The target is a DUF86 domain-containing protein from Victivallales.

Target sequence (residues written without a prefix): MNPDINRLEHILKSISRVEETLTVSYDEFICNQDKKDIVFANFAMIGEAAARISDDLQKAHPDVSWKRSIAMRNVLVHNYMAVDYSIVWDTAMDDLPVLKKQIQKILEEISEK

Starting antibody Fv (heavy chain H: and light chain L:, each numbered sequentially): VH: QVQLQESGPGLVKPSETLSLTCTVSGFSVSDRTFHWVRQAPGKGLEWLGVIYTNGKAYYNTPFTSRLTISVDTSKNQFSLKLSSVTAADTAVYYCARMYERVLDHWGQGTLVTVSS VL: EIVLTQSPDFQSVTPKEKVTITCRASQSVIVFLHWYQQKPDQSPKLLIKHTDELVSGIPSRFSGSGSGTDFTLTINSLEAEDAATYYCQQTEELPYTFGQGTKLEIK

In silico complex, binder last:
Amino acid sequence: MNPDINRLEHILKSISRVEETLTVSYDEFICNQDKKDIVFANFAMIGEAAARISDDLQKAHPDVSWKRSIAMRNVLVHNYMAVDYSIVWDTAMDDLPVLKKQIQKILEEISEK
Amino acid sequence: QVQLQESGPGLVKPSETLSLTCTVSGFSVSDRTFHWVRQAPGKGLEWLGVIYTNGKAYYNTPFTSRLTISVDTSKNQFSLKLSSVTAADTAVYYCARMYERVLDHWGQGTLVTVSS
Amino acid sequence: EIVLTQSPDFQSVTPKEKVTITCRASQSVIVFLHWYQQKPDQSPKLLIKHTDELVSGIPSRFSGSGSGTDFTLTINSLEAEDAATYYCQQTEELPYTFGQGTKLEIK
Repeated sequence: MNPDINRLEHILKSISRVEETLTVSYDEFICNQDKKDIVFANFAMIGEAAARISDDLQKAHPDVSWKRSIAMRNVLVHNYMAVDYSIVWDTAMDDLPVLKKQIQKILEEISEK
Repeated sequence: QVQLQESGPGLVKPSETLSLTCTVSGFSVSDRTFHWVRQAPGKGLEWLGVIYTNGKAYYNTPFTSRLTISVDTSKNQFSLKLSSVTAADTAVYYCARMYERVLDHWGQGTLVTVSS
Repeated sequence: EIVLTQSPDFQSVTPKEKVTITCRASQSVIVFLHWYQQKPDQSPKLLIKHTDELVSGIPSRFSGSGSGTDFTLTINSLEAEDAATYYCQQTEELPYTFGQGTKLEIK
């Protein structure tokens, strides 16, 4: 079994969970602790799963921002209470859709082999 | 539909402050980042800066001392102020929305001429 | 800051010919390279996002390719309405930057 496939699927699942949670306005998100908690946890999961992707797969796909994906937890900064959720929102709007497409493409390539 | 419209004076005197507003309709200024881009007559596009959803801005290096970008969420607008203008600041000024790291919607642009 | 250099600066072309415009970045922008079309007295119009994704409503004769530092916009079978100035833009890192532009004219 290829453990990279499991990590990629985890990233996609976590991205999808963030997207579902953020189907609201920014103002609704920023005032909703449950949504913030869900997004926080899933950013951490994306970063952890990305960090475990093999060096070989990362090198084969230089079109993916692996360094930025691994650092998803770093958007969450020093502690839970100090997180700037506006940065989290902006990251989710601008970076996650691109990462999602790239991870889907890798999984399609792997499954076709 | 998302629409952006620049407004402000078309003529500004040297050494004064250029002030523009971008009015956003069909979309909330709170939900994405918004950018200013300018184009001097016959020249290329120049990225000026961005306003983030937390109200902080980032300015292109040549403009860090003269440029202020701000947002007024109650009016669904964001604005640009460029101080100490010269003839080199004569340009068409565009506002734009970013989504997926690309400027997907642009205003129609407004020409600002700096002249005595 | 990332410098984008387009080539050529200007090209006069005959309808139905294939046109290739290049954009070279001074350092890797991964896939965050986008192409815009600007006709006289109009706002830039997004054609291609993320290197090779054709925007909805843009004719299929436009395509993008490349990665890292070397990128290409291709127009297969040029049409008269494609006369415009084309810009590449990178959004990998701040400050975001544009190429200097490529002007296409119809012969």

None of these binders has been made or assayed; structures and binding effects alike are predictions.

Problem: Is it correct to say that the H:R32V variant outperforms the starting design in binding the target?

Solution: No; it is predicted to underperform by a wide margin. H:Arg32, in CDR-H1, rests against Met93 on a target helix, and with valine there the model finds no reliable binding position. A short, branched side chain may lack the reach of arginine. The starting design remains the template, the best design so far and the basis for the next.

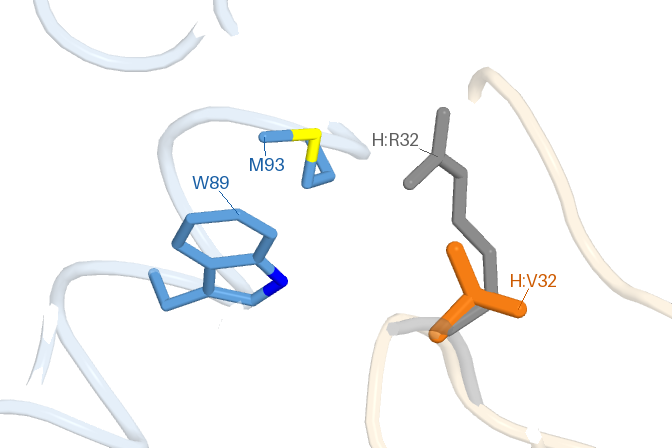
H:R32V beside target Trp89 and Met93, with the old side chain gray, the new one orange and target residues blue. In every panel, a dashed line is a polar contact in that particular model; the description keeps to bonds found in a majority of the models.

Problem: How do H:R32I and L:V31K together change affinity for the target?

Solution: They are predicted to lower it sharply. In the template, H:Arg32 meets Met93 and L:Val31 of CDR-L1 meets Asp63, whereas the variant cannot be placed with confidence. Isoleucine may share valine's limited reach, but its effect cannot be separated from the lysine's. Neither substitution is kept.

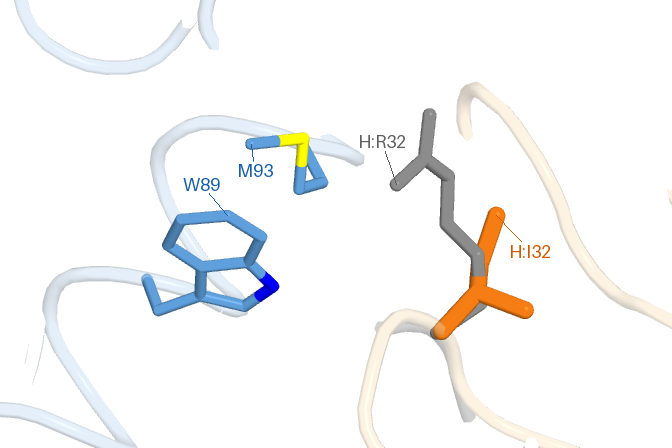
H:R32I near target Trp89 and Met93, with the variant overlaid on the template's pose.

Problem: Identify the impact of H:M98L on binding strength.

Solution: Predicted binding strength is about the same. Leucine, a hydrophobic residue of similar size, takes over this CDR-H3 methionine's contact with Asp94. Elsewhere, L:Ile30 reaches Val64 and L:Asp52 forms a salt bridge with Lys105, while CDR-H2 loses hydrogen bonds to Asp84, Ser86 and Asp90. These changes may offset each other, and the template keeps methionine.

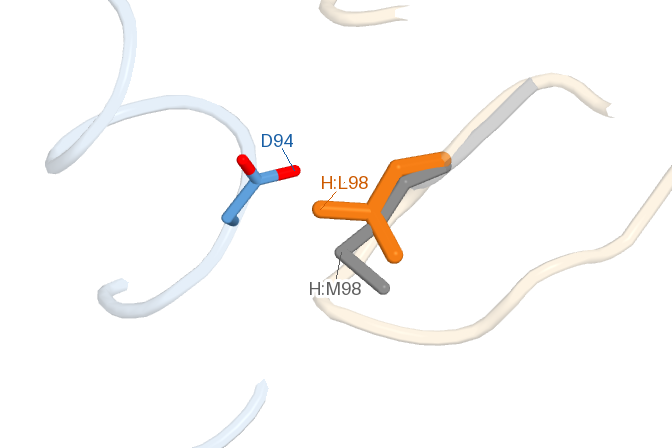
H:M98L beside target Asp94.

Problem: Is it correct to say that the H:Y99D variant outperforms the template?

Solution: Yes; it is predicted to bind better. H:Tyr99 in CDR-H3 lies against Met93, while aspartate gives up that contact and sits near the similarly charged Asp94. Both changes would ordinarily be unfavorable, so the contacts do not explain the gain. This design becomes the template.

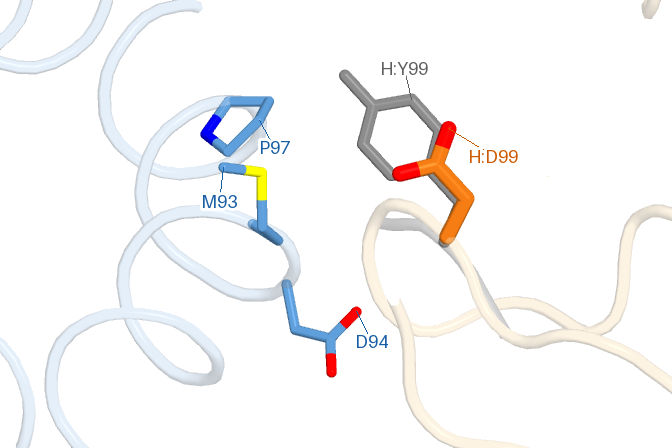
H:Y99D with target Met93, Asp94 and Pro97.

Problem: How does H:R32E change affinity for the target?

Solution: It is expected to lower it greatly. H:Arg32 still touches Met93 in the template, but the glutamate variant has no dependable modelled complex. Glutamate shortens the side chain and reverses its charge, which may suit this aspartate-rich target surface poorly. Arginine stays.

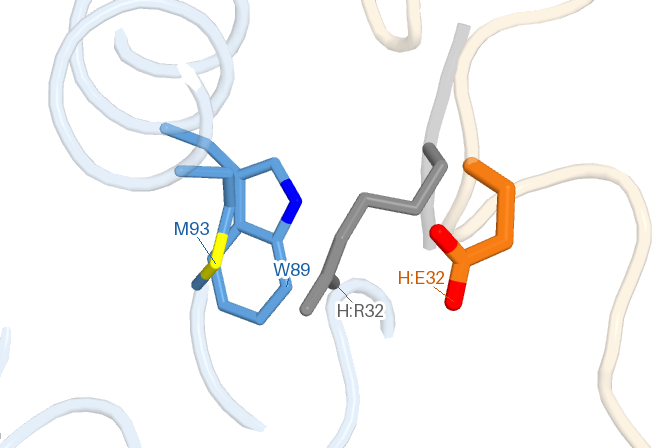
H:R32E near target Trp89 and Met93, superimposed on the template's pose.

Problem: Identify the impact of H:D31L on binding strength.

Solution: Computed binding strength falls steeply. H:Asp31 in CDR-H1 hydrogen-bonds to the backbone of Tyr26 and, through its own backbone, to Trp89. Leucine keeps the Trp89 bond and leans on both aromatic residues, but loses the bond to Tyr26. H:Thr53 also loses backbone-mediated bonds with Ser86 and Asp90, and H:Met98 leaves Asp94. Hydrophobic contact seems a poor replacement for this polar network, and aspartate is retained.

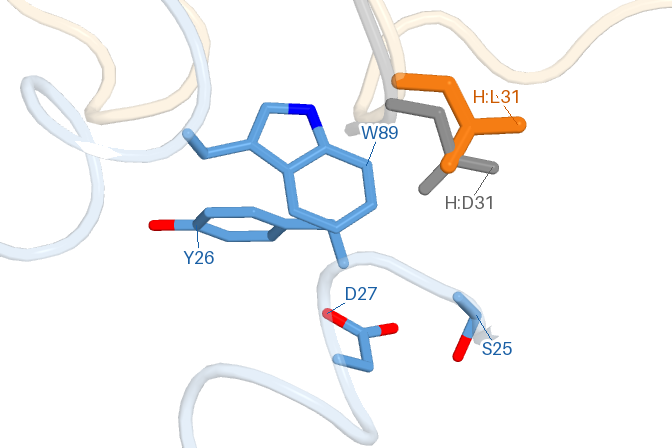
H:D31L among target Ser25, Tyr26, Asp27 and Trp89.

Problem: Is it correct to say that the H:T53Q variant binds better than the template?

Solution: No; it is predicted to do far worse. H:Thr53 in CDR-H2 nestles against Tyr26 and Asp90, hydrogen-bonding to Asp90 and the Ser86 backbone. With glutamine, no convincing bound arrangement emerges. Although glutamine is also polar, its extra length probably puts its amide out of register with these partners. The template is unchanged.

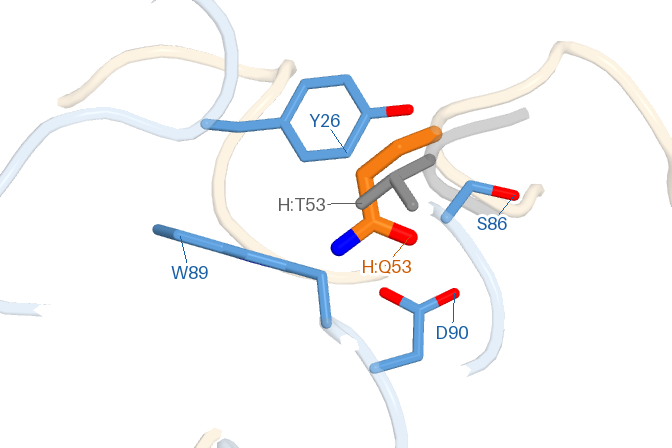
H:T53Q overlaid on the template's pose, with target Tyr26, Ser86, Trp89 and Asp90.

Problem: How does L:H50T change affinity for the target?

Solution: The prediction is a large drop. L:His50 in CDR-L2 sits against Val98 on a target helix, and the threonine variant's placement is uncertain. A small polar side chain may cover this hydrophobic residue less well than the histidine ring does. Histidine is kept.

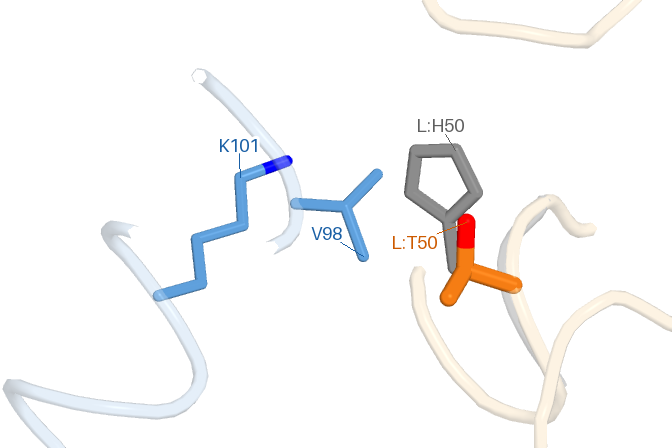
L:H50T near target Val98 and Lys101, laid onto the template's pose.

Problem: Identify the combined impact of H:F34H and L:I30K on binding strength.

Solution: Predicted binding strength increases. Neither phenylalanine nor histidine at H:34, in CDR-H1, touches the target consistently. In CDR-L1, L:Lys30 keeps isoleucine's contacts with the loop residues Asp63 and Ser65, while elsewhere L:Glu92 loses a backbone hydrogen bond to Arg68. A positive charge near Asp63 could help, but this design cannot assign credit to either substitution. Both enter the template.

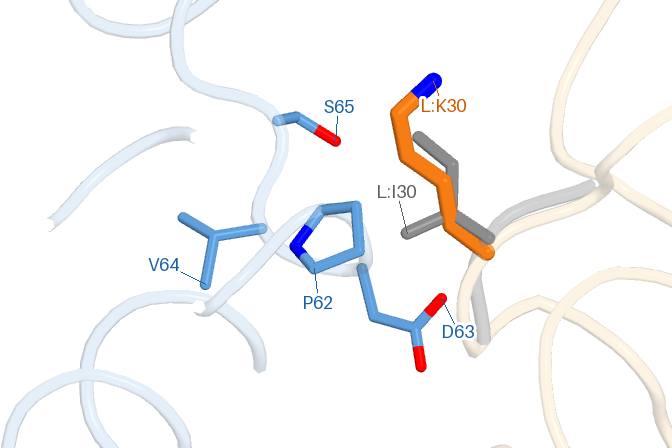
L:I30K alongside target Pro62, Asp63, Val64 and Ser65.

Problem: Is it correct to say that the L:L94Y variant outperforms the template?

Solution: No; its modelled binding is much poorer. L:Leu94 in CDR-L3 has no stable target contact, whereas tyrosine reaches Tyr26 and the antibody shifts on the target. H:Tyr52 and H:Tyr58 now also meet Tyr26, and H:Arg101 meets Ile87. The added contacts may come at the price of a less favorable overall fit. Leucine stays.

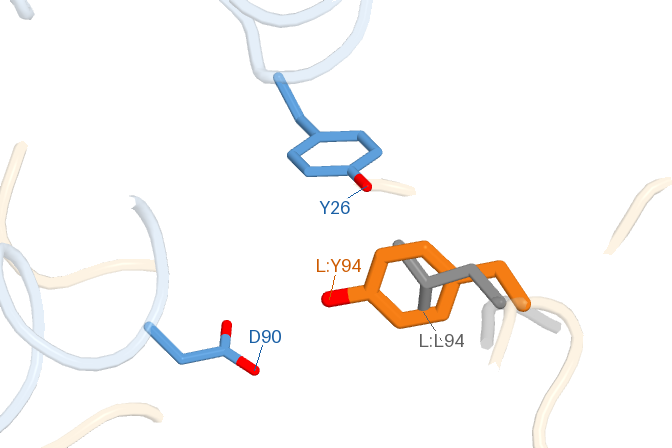
L:L94Y with target Tyr26 and Asp90, the template overlaid on the variant's pose.

Problem: How does H:Y52K change affinity for the target?

Solution: It is predicted to raise it. Tyrosine and lysine at this CDR-H2 position both only graze Asp90. The neighboring H:Thr53 gains contact with Ser86, and L:Lys30 now lies near the like-charged Arg68. Lysine may complement the acidic surface around Asp90, although it forms no salt bridge here to support that reading. The substitution joins the template.

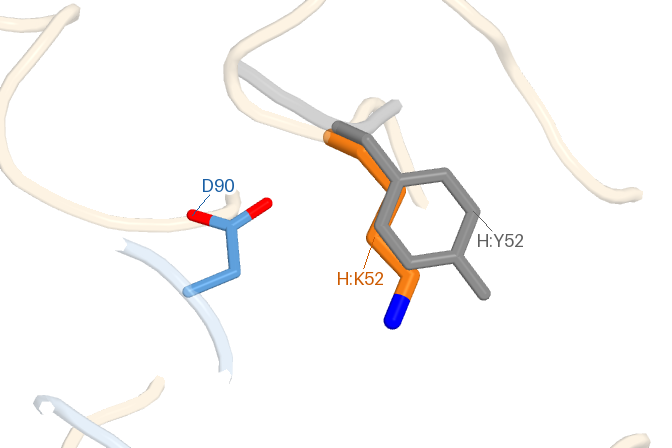
H:Y52K beside target Asp90.

Problem: Identify the combined impact of H:R32Y and H:D99S on binding strength.

Solution: Predicted binding strength decreases. H:Tyr32 loses arginine's contact with Met93 and finds no lasting replacement, while H:Ser99 removes the negative charge near Asp94 and only brushes that residue. H:Thr53 exchanges packing against Ser86 for a bond to its backbone and packing against Asp90, and H:Ser30 leaves Tyr26. Losing arginine is a plausible cause given the earlier designs, but the two effects are not separated. Neither substitution is carried forward.

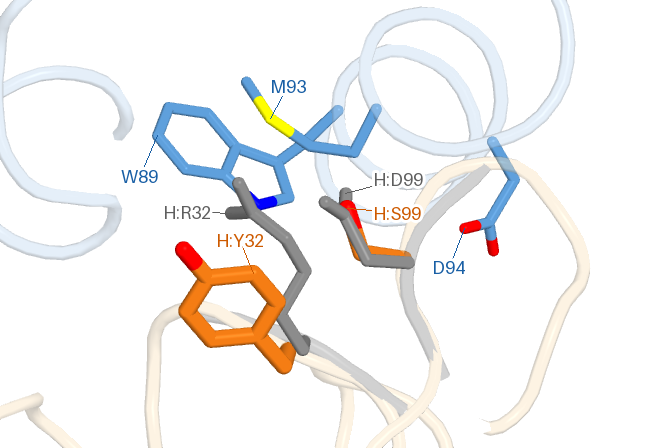
H:R32Y and H:D99S with target Trp89, Met93 and Asp94.

Problem: Is it correct to say that the H:R101F variant binds better than the template?

Solution: No; it is predicted to fall far short. H:Arg101 in CDR-H3 forms a salt bridge with Asp95, lies against Asp94 and bonds to it through the backbone. Phenylalanine cannot supply the salt bridge, and the model settles on no trustworthy complex. Pairing with this acidic patch appears to outweigh any repulsion from nearby Arg68, and the template keeps arginine.

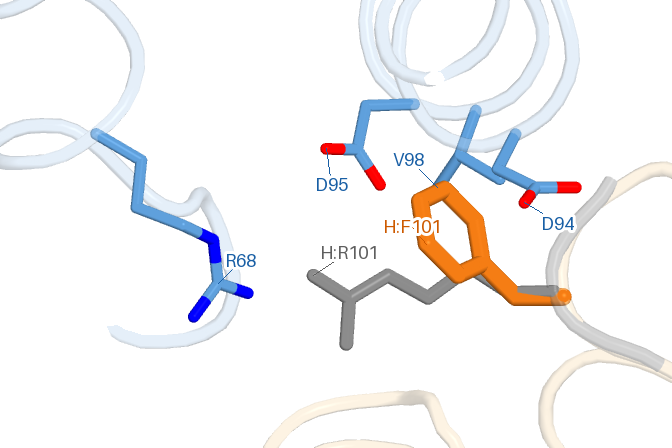
H:R101F superimposed on the template's pose, with target Arg68, Asp94, Asp95 and Val98.

Problem: How do H:D31R and L:E92M together change affinity for the target?

Solution: They are expected to lower it severely. One replaces the aspartate bonded to Tyr26 and Trp89 with a long, positive side chain; the other removes the CDR-L3 charge that pairs with Arg68. The variant has no well-defined binding position. Either change could be responsible, and both are dropped.

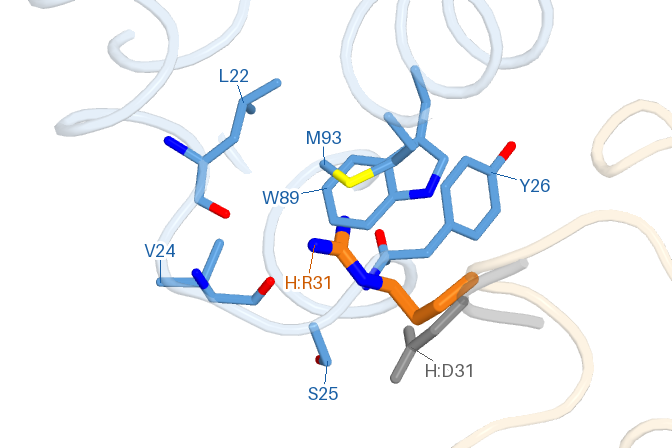
H:D31R laid onto the template's pose, near target residues including Tyr26, Trp89 and Met93.

Problem: Identify the impact of L:K30T on binding strength.

Solution: Computed binding strength declines. L:Lys30 spans Asp63 and Ser65, while threonine touches only Asp63. Shifts around H:Thr53 and the loss of H:Ser30's contact with Tyr26 accompany the change. Removing the like charge near Arg68 apparently does not compensate, suggesting that lysine's reach or its attraction to Asp63 is useful. Lysine stays, though this comparison does not rank it against the original isoleucine.

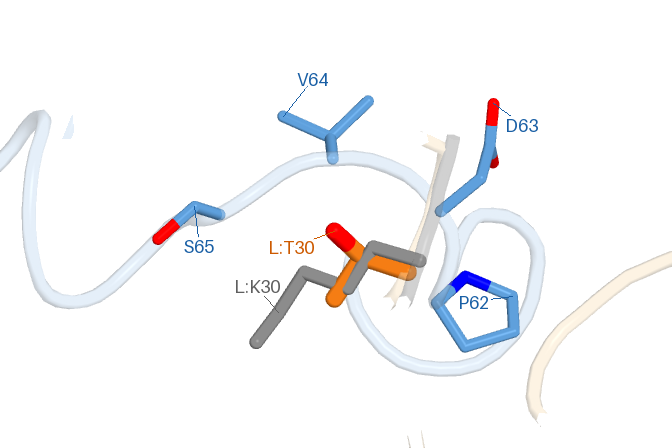
L:K30T alongside target Pro62, Asp63, Val64 and Ser65.

Problem: Is it correct to say that the H:T53Y variant outperforms the template?

Solution: No; it is predicted to bind far less well. Tyrosine presses against Tyr26, Trp89 and Asp90 but loses threonine's hydrogen bonds to Asp90. Although H:Lys52 gains a salt bridge with Asp90, H:Asp31 loses its bond to Trp89, H:Arg32 leaves Met93 and H:Met98 leaves Asp94. As with glutamine, the side chain is probably too large for this site. Threonine is retained.

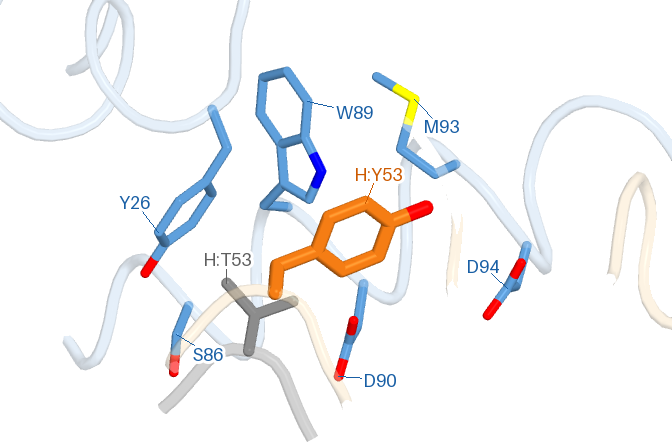
H:T53Y among target Tyr26, Ser86, Trp89, Asp90, Met93 and Asp94.

Problem: How does L:H50V change affinity for the target?

Solution: It is predicted to lower it. Valine preserves histidine's contact with Val98, and H:Asp99 is no longer close to Asp94, so the contacts offer no clear cause. Taken with the similarly shaped threonine, the result suggests that a ring fits here better than a small, branched side chain. The template keeps histidine.

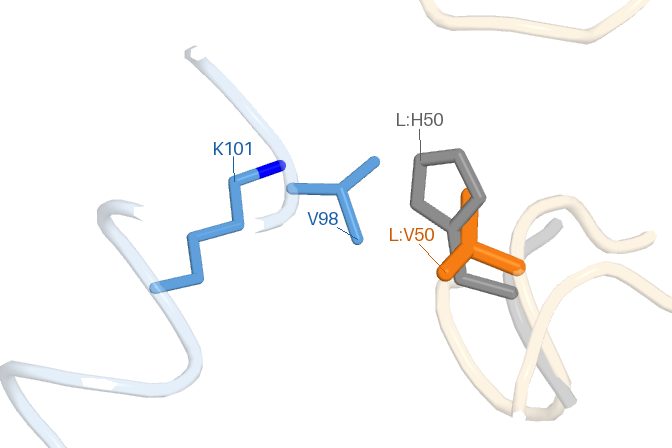
L:H50V beside target Val98 and Lys101.

The best design overall is the template reached with H:Y52K, which also carries H:Y99D, H:F34H and L:I30K. It is predicted to bind far better than the starting antibody, and its interface is modelled with confidence.

Final sequence: VH: QVQLQESGPGLVKPSETLSLTCTVSGFSVSDRTHHWVRQAPGKGLEWLGVIKTNGKAYYNTPFTSRLTISVDTSKNQFSLKLSSVTAADTAVYYCARMDERVLDHWGQGTLVTVSS VL: EIVLTQSPDFQSVTPKEKVTITCRASQSVKVFLHWYQQKPDQSPKLLIKHTDELVSGIPSRFSGSGSGTDFTLTINSLEAEDAATYYCQQTEELPYTFGQGTKLEIK

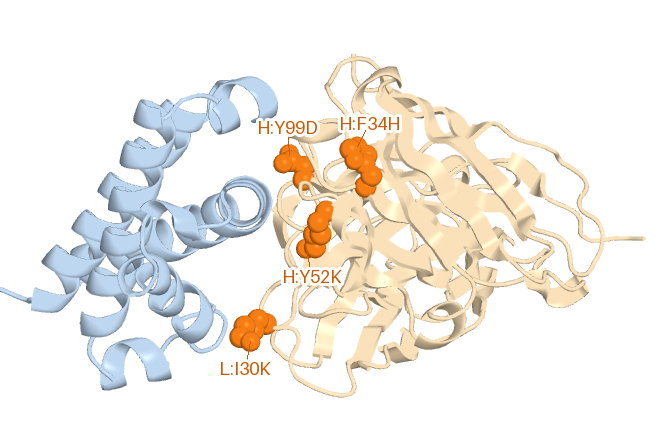
The whole final complex, with the target pale blue, the binder pale orange and side chains that differ from the start as orange spheres.

For this target, the predictions favor a heavy chain that meets the helical surface around Asp90, Met93, Asp94 and Asp95 with long, basic side chains and compact hydrogen-bonding ones. They favor arginine at H:32 against Met93, arginine at H:101 paired with Asp95, aspartate at H:31 bonded to the Tyr26 backbone, and a small threonine at H:53 bonded to Asp90. Lysine is preferred to tyrosine at H:52, and H:98 accepts methionine or leucine. Aspartate is preferred to tyrosine at H:99, for reasons the contacts leave open.

On the light chain, the predictions favor histidine at L:50 against Val98, and lysine over threonine at L:30 beside Asp63 and Ser65. The final model also places L:Phe32 against Val98, pairs L:Glu92 with Arg68, and pairs both L:Glu53 and H:Glu100 with Lys101, though no design isolates their contributions.

The predictions disfavor short or acidic side chains at H:32, larger ones at H:53, hydrophobic replacements at H:31 and H:101, small branched residues at L:50, and tyrosine at L:94. Added packing is a poor bargain in these models when it disturbs the existing hydrogen bonds or moves the antibody on the target.